The target was an AbrB/MazE/SpoVT family DNA-binding domain-containing protein from Adhaeribacter.

Target sequence: MKLRIQGNSLRVRVSETEVAKFREIGHLEESVVFGPTQKETLNYLLIKSYENTEVTASFSENNITISVPAAIAKDWANSEHNGFEVKLPNGTDKGLKILVEKDLDCIH

Starting binder: NPEDDFTLAELDAMIRMTQRELRKVRARGGSPRNEREERFLEKQLNELHSARERQAAADAAQQ

Co-folded model of the target and the binder:
């Protein structure tokens, strides 16, 4: 799973194998380790929610967490749609842009 | 309503898969990553059980 941070925007790219895992388990996690302590580790997560109706994003305890409603995840994982995009209110003029997409390789 | 997009059969399959993954995570032991995943899977399992209960009630009301 790849995370691109560009200004006030997050782009998550998910491989084919990871899409299958996300559809079934609803949890993807990657870490950037800067040092030996948990304070020195950044985690970024894509999770599925069966209770929420909207995509959300949060940052807490060194975790960047993007939560996807199960209905949106099902539609995305089972369709030919490459991804989905939302803009979340976050107290800034433009909000937080979130893009989640399949990492399609041009192999063939 | 997200649970309206899933049948009881689909919810049961997701519950079984989540329970299986939870058993695997618990068997791996107590790394910080495993602890996060364990807490997430426990929360997700609770959400799935609640969704299944709502769907079962909805199906019964339509009979």
């Amino acid at each position: 799973m790849k995370l691109r941070i560009q200004g006030n925007s997050l782009r998550v790219r998910v491989s084919e194998t990871e899409v299958a895992k996300f559809r079934e388990i609803g949890h993807l996690e990657e870490s950037v380790v800067f040092g030996p302590t948990q304070k020195e580790t950044l985690n970024y997560l894509l999770i599925k929610s069966y209770e929420n109706t909207e995509v959300t994003a949060s940052f807490s305890e060194n975790n960047i967490t993007i939560s996807v409603p199960a209905a949106i995840a099902k539609d995305w994982a089972n369709s030919e749609h490459n991804g989905f995009e939302v803009k979340l209110p976050n107290g800034t003029d433009k909000g937080l842009k979130i893009l989640v997409e399949k990492d399609l390789d041009c192999i063939h | 309503n997200p649970e309206d997009d899933f049948t009881l059969a689909e919810l049961d399959a997701m519950i079984r898969m989540t329970q299986r993954e939870l058993r695997k995570v618990r068997a791996r032991g107590g790394s910080p990553r495993n602890e996060r995943e364990e807490r997430f899977l426990e929360k997700q399992l609770n959400e799935l059980h609640s969704a299944r209960e709502r769907q079962a009630a909805a199906d019964a009301a339509q009979q």

All structures and changes in binding were computational predictions, and none was measured experimentally.

## Design 1: P32→S + L48→Y

Both mutations fell in the binder's helix 2, where P32 had touched target Q38 and L48 had rested against target Y50. The pair was predicted to weaken binding greatly, leaving the starting binder as the incumbent. No reliable pose emerged. Tyrosine may have crowded target Y50, but its effect could not be separated from losing the proline.

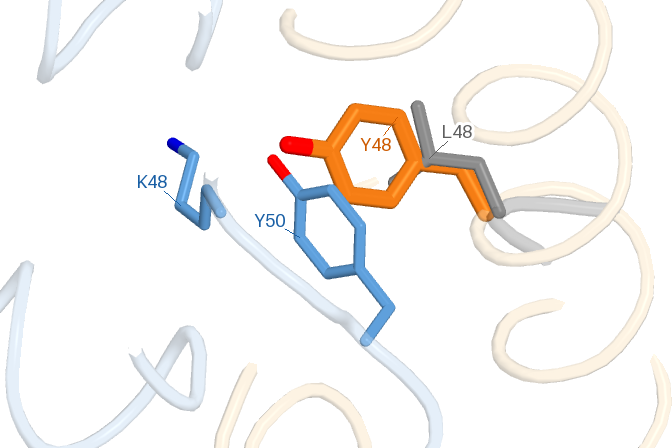
L48→Y laid onto the earlier pose, with the old side chain gray, the new one orange and target K48 and Y50 blue. The close-ups each come from a single predicted structure, whose polar contacts are dashed; the discussion ignores those that don't recur across predictions.

## Design 2: F6→W + R33→Q

In the binder's N-terminal loop, F6 had packed against target A70 and K74. Binder R33, in helix 2, had hydrogen-bonded to the backbone of target E29, near the similarly charged target K21. The design came out behind in the prediction. W6 kept its neighbors and Q33 still touched target E29, but that hydrogen bond disappeared, as did binder P2's contact with target T53 and binder D5's backbone bond to target K74. The larger ring may have shifted the loop.

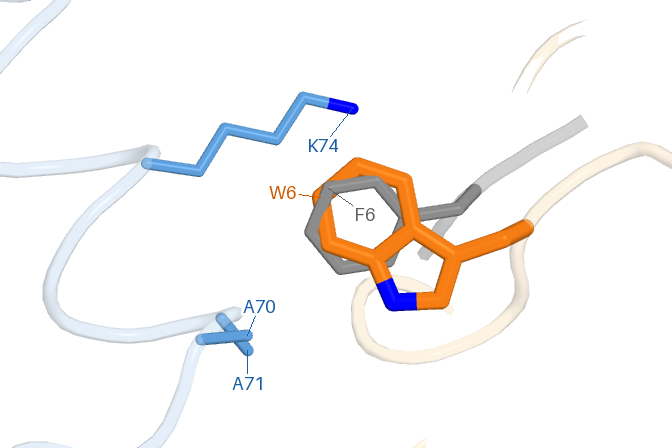
F6→W beside target A70, A71 and K74.

## Design 3: P2→Y + F40→S

Binder P2 had touched target T53 from the loop, while F40 in helix 2 had covered target G26, H27 and I47. By the score, this design was far inferior. It could not be placed with confidence. Replacing a broad nonpolar ring with a small polar group was a plausible cause, though neither mutation was tested alone.

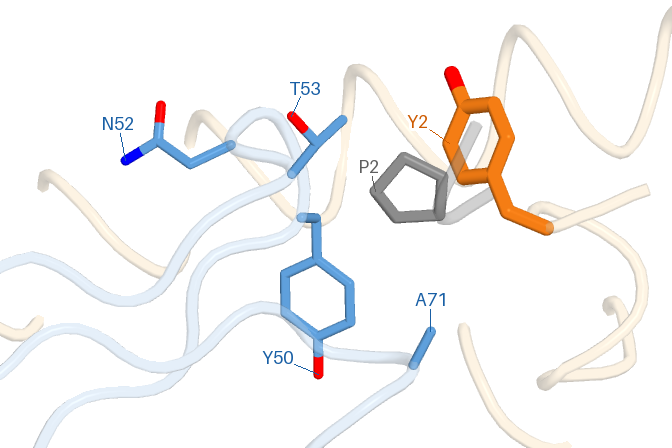
P2→Y with target Y50, N52, T53 and A71.

## Design 4: L48→M + R54→Q

On binder helix 2, L48 had leaned on target Y50, which R54 only grazed. Together the mutations were predicted to be harmful. The pose was too uncertain for contacts to explain why.

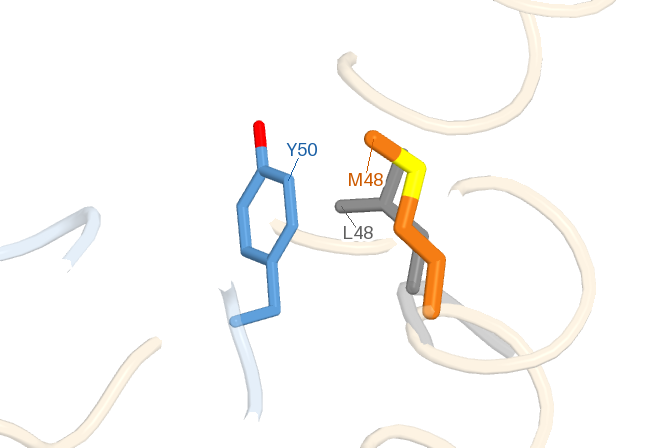
L48→M next to target Y50.

## Design 5: D5→Q + E21→V

The binder's loop residue D5 had touched target A71 and made a backbone hydrogen bond to target K74. In helix 1, E21 had lain against target I25. The prediction put this design behind the incumbent. Without a dependable pose, the cause remained unclear.

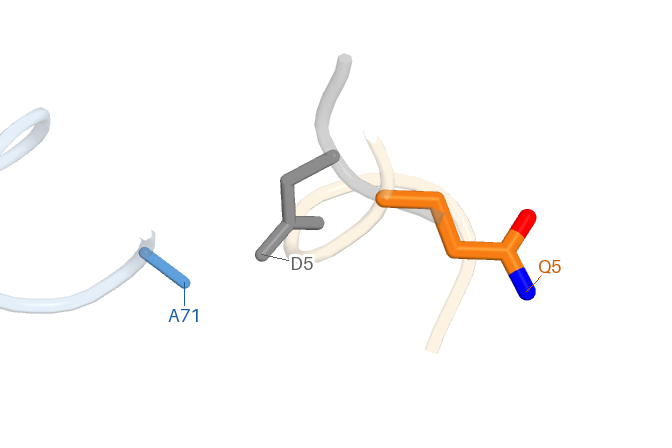
D5→Q near target A71.

## Design 6: D5→V

Binder D5, the neighbor of target A71 and K74, was now changed alone. The mutation was predicted to strengthen binding, and this design became the incumbent. V5 retained both the packing and the hydrogen bond, which needed only its backbone. A compact nonpolar side chain probably suited the methyl group of target A71 better than a carboxylate had.

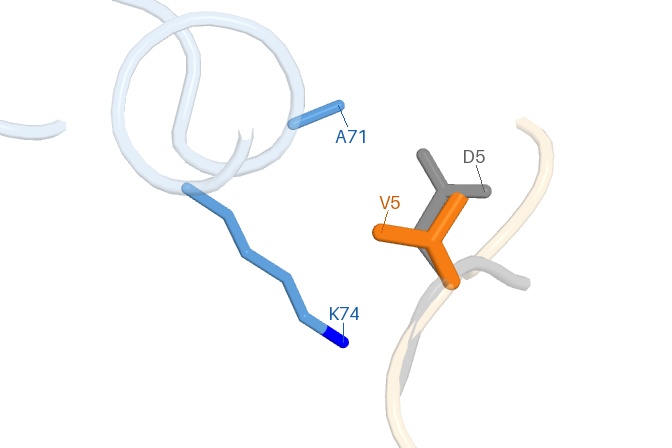
D5→V beside target A71 and K74.

## Design 7: Q44→L + E47→V

In binder helix 2, Q44 had packed against target Y50. Binder E47 had hydrogen-bonded to that tyrosine's backbone and touched target E51 despite their shared charge. The design came out far behind in the prediction and had no trustworthy pose. Neither new side chain could form hydrogen bonds, which may have cost more than relieving the repulsion gained.

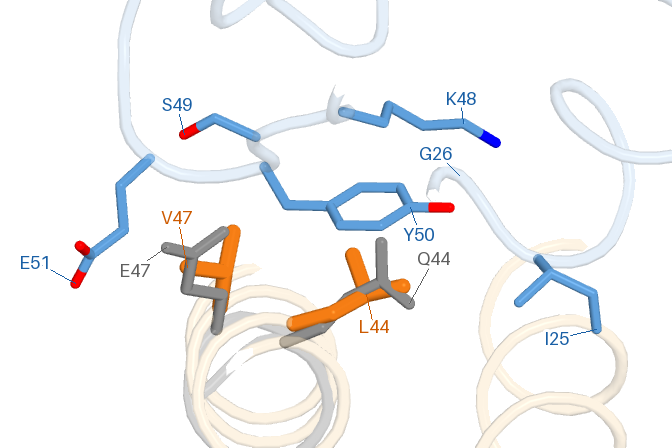
Q44→L + E47→V laid onto the earlier pose, with target I25, G26, K48, S49, Y50 and E51.

## Design 8: M17→H + E47→L

Binder M17 had contacted target E24 from helix 1, and E47 had held the backbone of target Y50. These mutations were predicted to be very harmful. Placement was again uncertain. Both nonpolar replacements of E47 hinted that its hydrogen bond mattered, although each came with a second mutation.

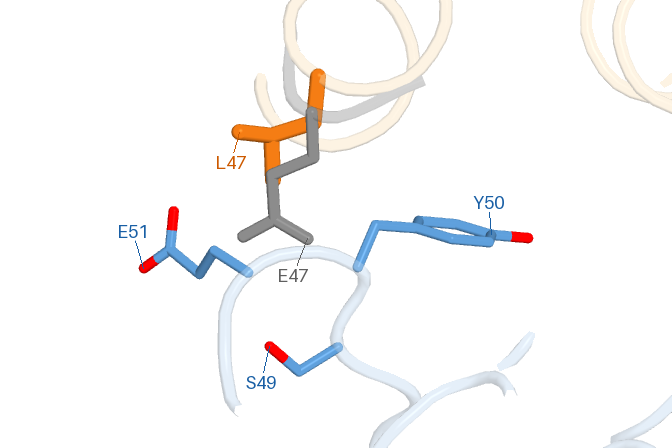
E47→L near target S49, Y50 and E51.

## Design 9: V5→D + P32→E

Binder V5, against target A71 and K74, reverted to aspartate, and P32, against target Q38, became glutamate. The result was inferior by the score. E32 still reached target Q38, but D5 made no lasting contact and binder P2 left target T53. A loosened loop fitted the earlier preference for valine, though E32 may have contributed.

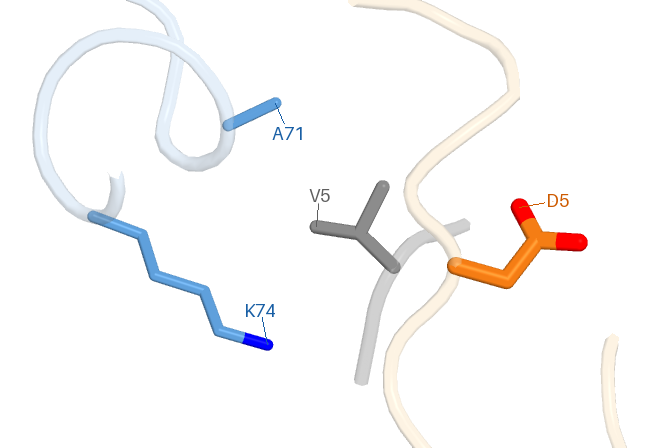
V5→D with target A71 and K74.

## Design 10: F6→W + P32→A

In the incumbent, F6 lay against target Y50, A70 and K74, and P32 against target Q38. The pair was predicted to weaken binding. W6 lost target Y50, A32 only brushed target Q38, and binder V5 lost its packing and hydrogen bond. Both designs with W6 had shed neighboring loop contacts, suggesting that tryptophan was too bulky there.

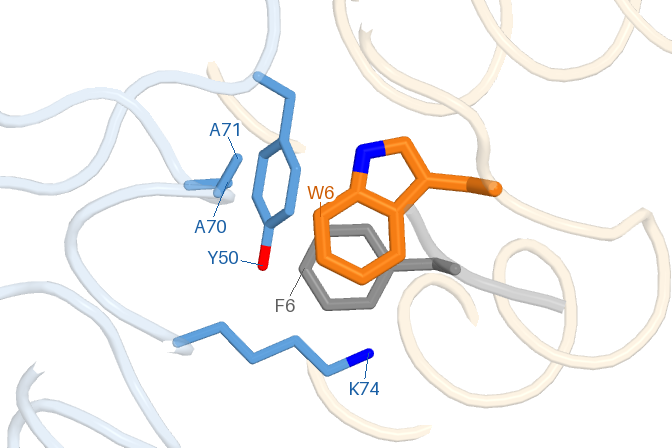
F6→W among target Y50, A70, A71 and K74.

## Design 11: M14→Y + R39→A

Binder M14 in helix 1 had touched target Y50, whereas R39 in helix 2 had no consistent target partner. This design came out far ahead in the prediction, and both mutations were carried forward. Y14 only skimmed target R23, E24, K48 and Y50, A39 made no stable contact, and binder P2 lost target T53. These contacts did not explain the gain, and neither mutation could be credited alone.

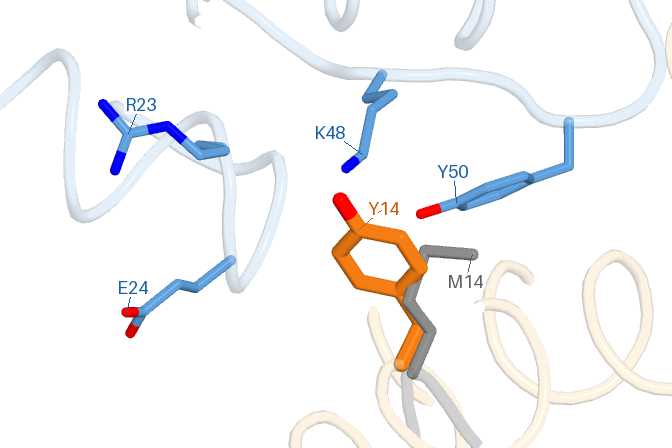
M14→Y with target R23, E24, K48 and Y50.

## Design 12: N1→G + E37→Y

At the binder's tip, N1 had made no steady contact, while E37 in helix 2 had rested on target H27. Superior by the score, this design became the incumbent. G1 stayed free, but Y37 spanned target I25 and H27. Binder Q44 and E47 gained hydrogen bonds to the backbones of target I25 and E51, respectively, and binder R33 no longer sat near target K21. The aromatic ring may have seated helix 2 better, though it was not tested alone.

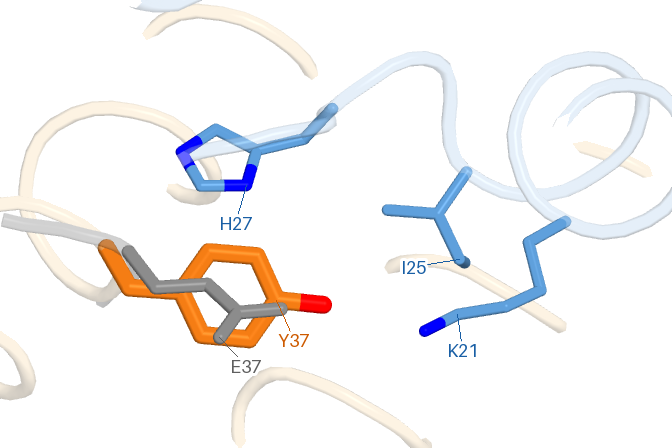
E37→Y beside target K21, I25 and H27.

## Design 13: A27→Q + F40→H

Binder A27 in helix 1 had lacked a regular target contact, while F40 had covered target G26, H27 and I47. The combination was predicted to be harmful. Q27 found no partner, and H40 lost target G26. Binder E47 gained packing against target S49, but Y14 lost its contact with target E24, and R54 its bond to the backbone of target Y50. The smaller, more polar ring may have fitted less well in this pose.

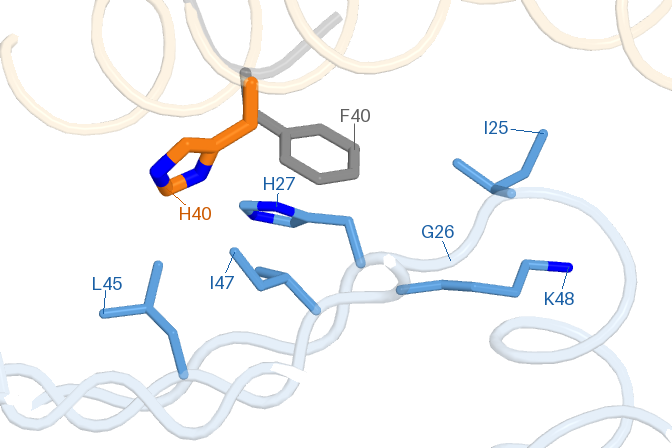
F40→H among target I25, G26, H27, L45, I47 and K48.

## Design 14: A51→V

In binder helix 2, A51 had scarcely reached target Y50. The mutation was predicted to be harmless but offered no clear gain, so it was not kept. V51 packed against target Y50, while binder S50 gained a hydrogen bond and R54 a salt bridge to target E51. Binder E47 lost both its backbone bond and its repulsion with target E51, and R54 released the backbone of target Y50. Gains and losses apparently cancelled.

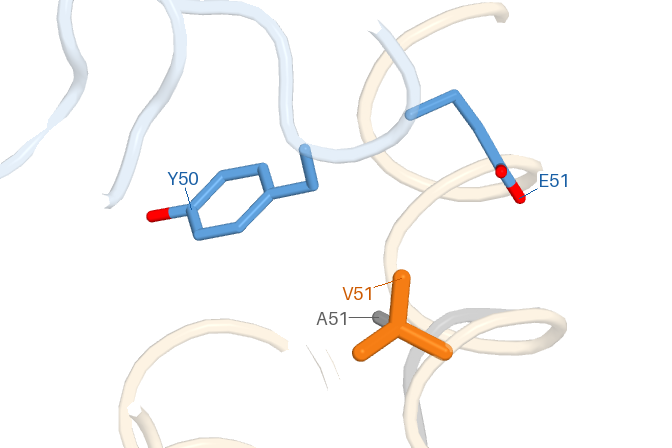
A51→V near target Y50 and E51.

## Design 15: M17→I + F40→H

Binder M17 had touched target E24, and F40 the target patch of G26, H27 and I47. The design came out about level in the prediction, and the incumbent stayed. I17 kept its contact. H40 packed against target H27 and I47 and this time hydrogen-bonded to the backbone of target G26, while binder E47 lost its bond to target E51. The new bond may have compensated for histidine's polarity, though the accompanying mutation also differed from design 13.

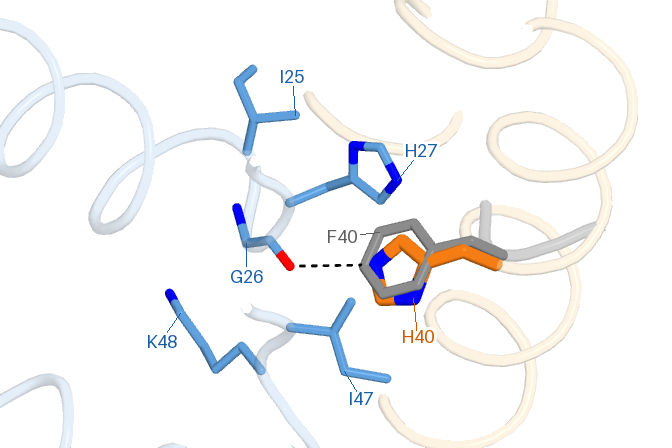
F40→H with target I25, G26, H27, I47 and K48.

## Design 16: F6→Y + Y14→R

Binder F6 had contacted target Y50, A70 and K74, and Y14 by now packed against target E24 and Y50. The prediction placed this design behind. Y6 preserved its contacts. R14 hydrogen-bonded to target Y50 and the backbone of target R23, but brought positive charge near target K48. Binder E47 gained packing on target S49, yet E21 left target I25, and the two backbone bonds from design 12 vanished. Repulsion may have unsettled the interface.

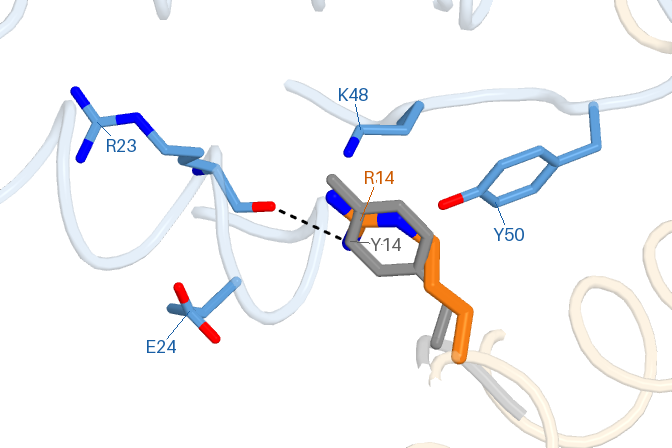
Y14→R beside target R23, E24, K48 and Y50.

## What the predictions favored

Design 12 was the best overall, far superior to the start by the score and with a confidently predicted interface. It carried N1→G + D5→V + M14→Y + E37→Y + R39→A.

Final binder: GPEDVFTLAELDAYIRMTQRELRKVRARGGSPRNERYEAFLEKQLNELHSARERQAAADAAQQ

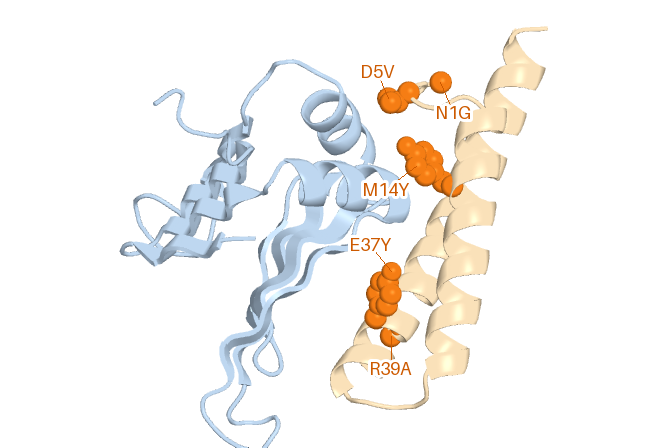
The final complex, with the target pale blue, the binder pale orange and side chains differing from the start as orange spheres.

The predictions favored a binder with compact, nonpolar V5 against target A71 and with F6, Y14 and L48 gathered around target Y50. Aromatic Y37 and F40 covered the target surface formed by I25, G26, H27 and I47. Among the retained mutations, only valine's benefit was isolated.

Polar side chains supplied the anchors. Binder E10 paired with target K74, R33 and R36 engaged target E29, and Q44, E47 and R54 hydrogen-bonded to the target backbone. V51 was tolerated, as was I17 together with H40.

On the evidence of paired mutations, the choices to avoid in the binder were tryptophan at 6, positive charge at 14, serine at 40, nonpolar side chains at 44 and 47, and the replacements tried for P32 and L48.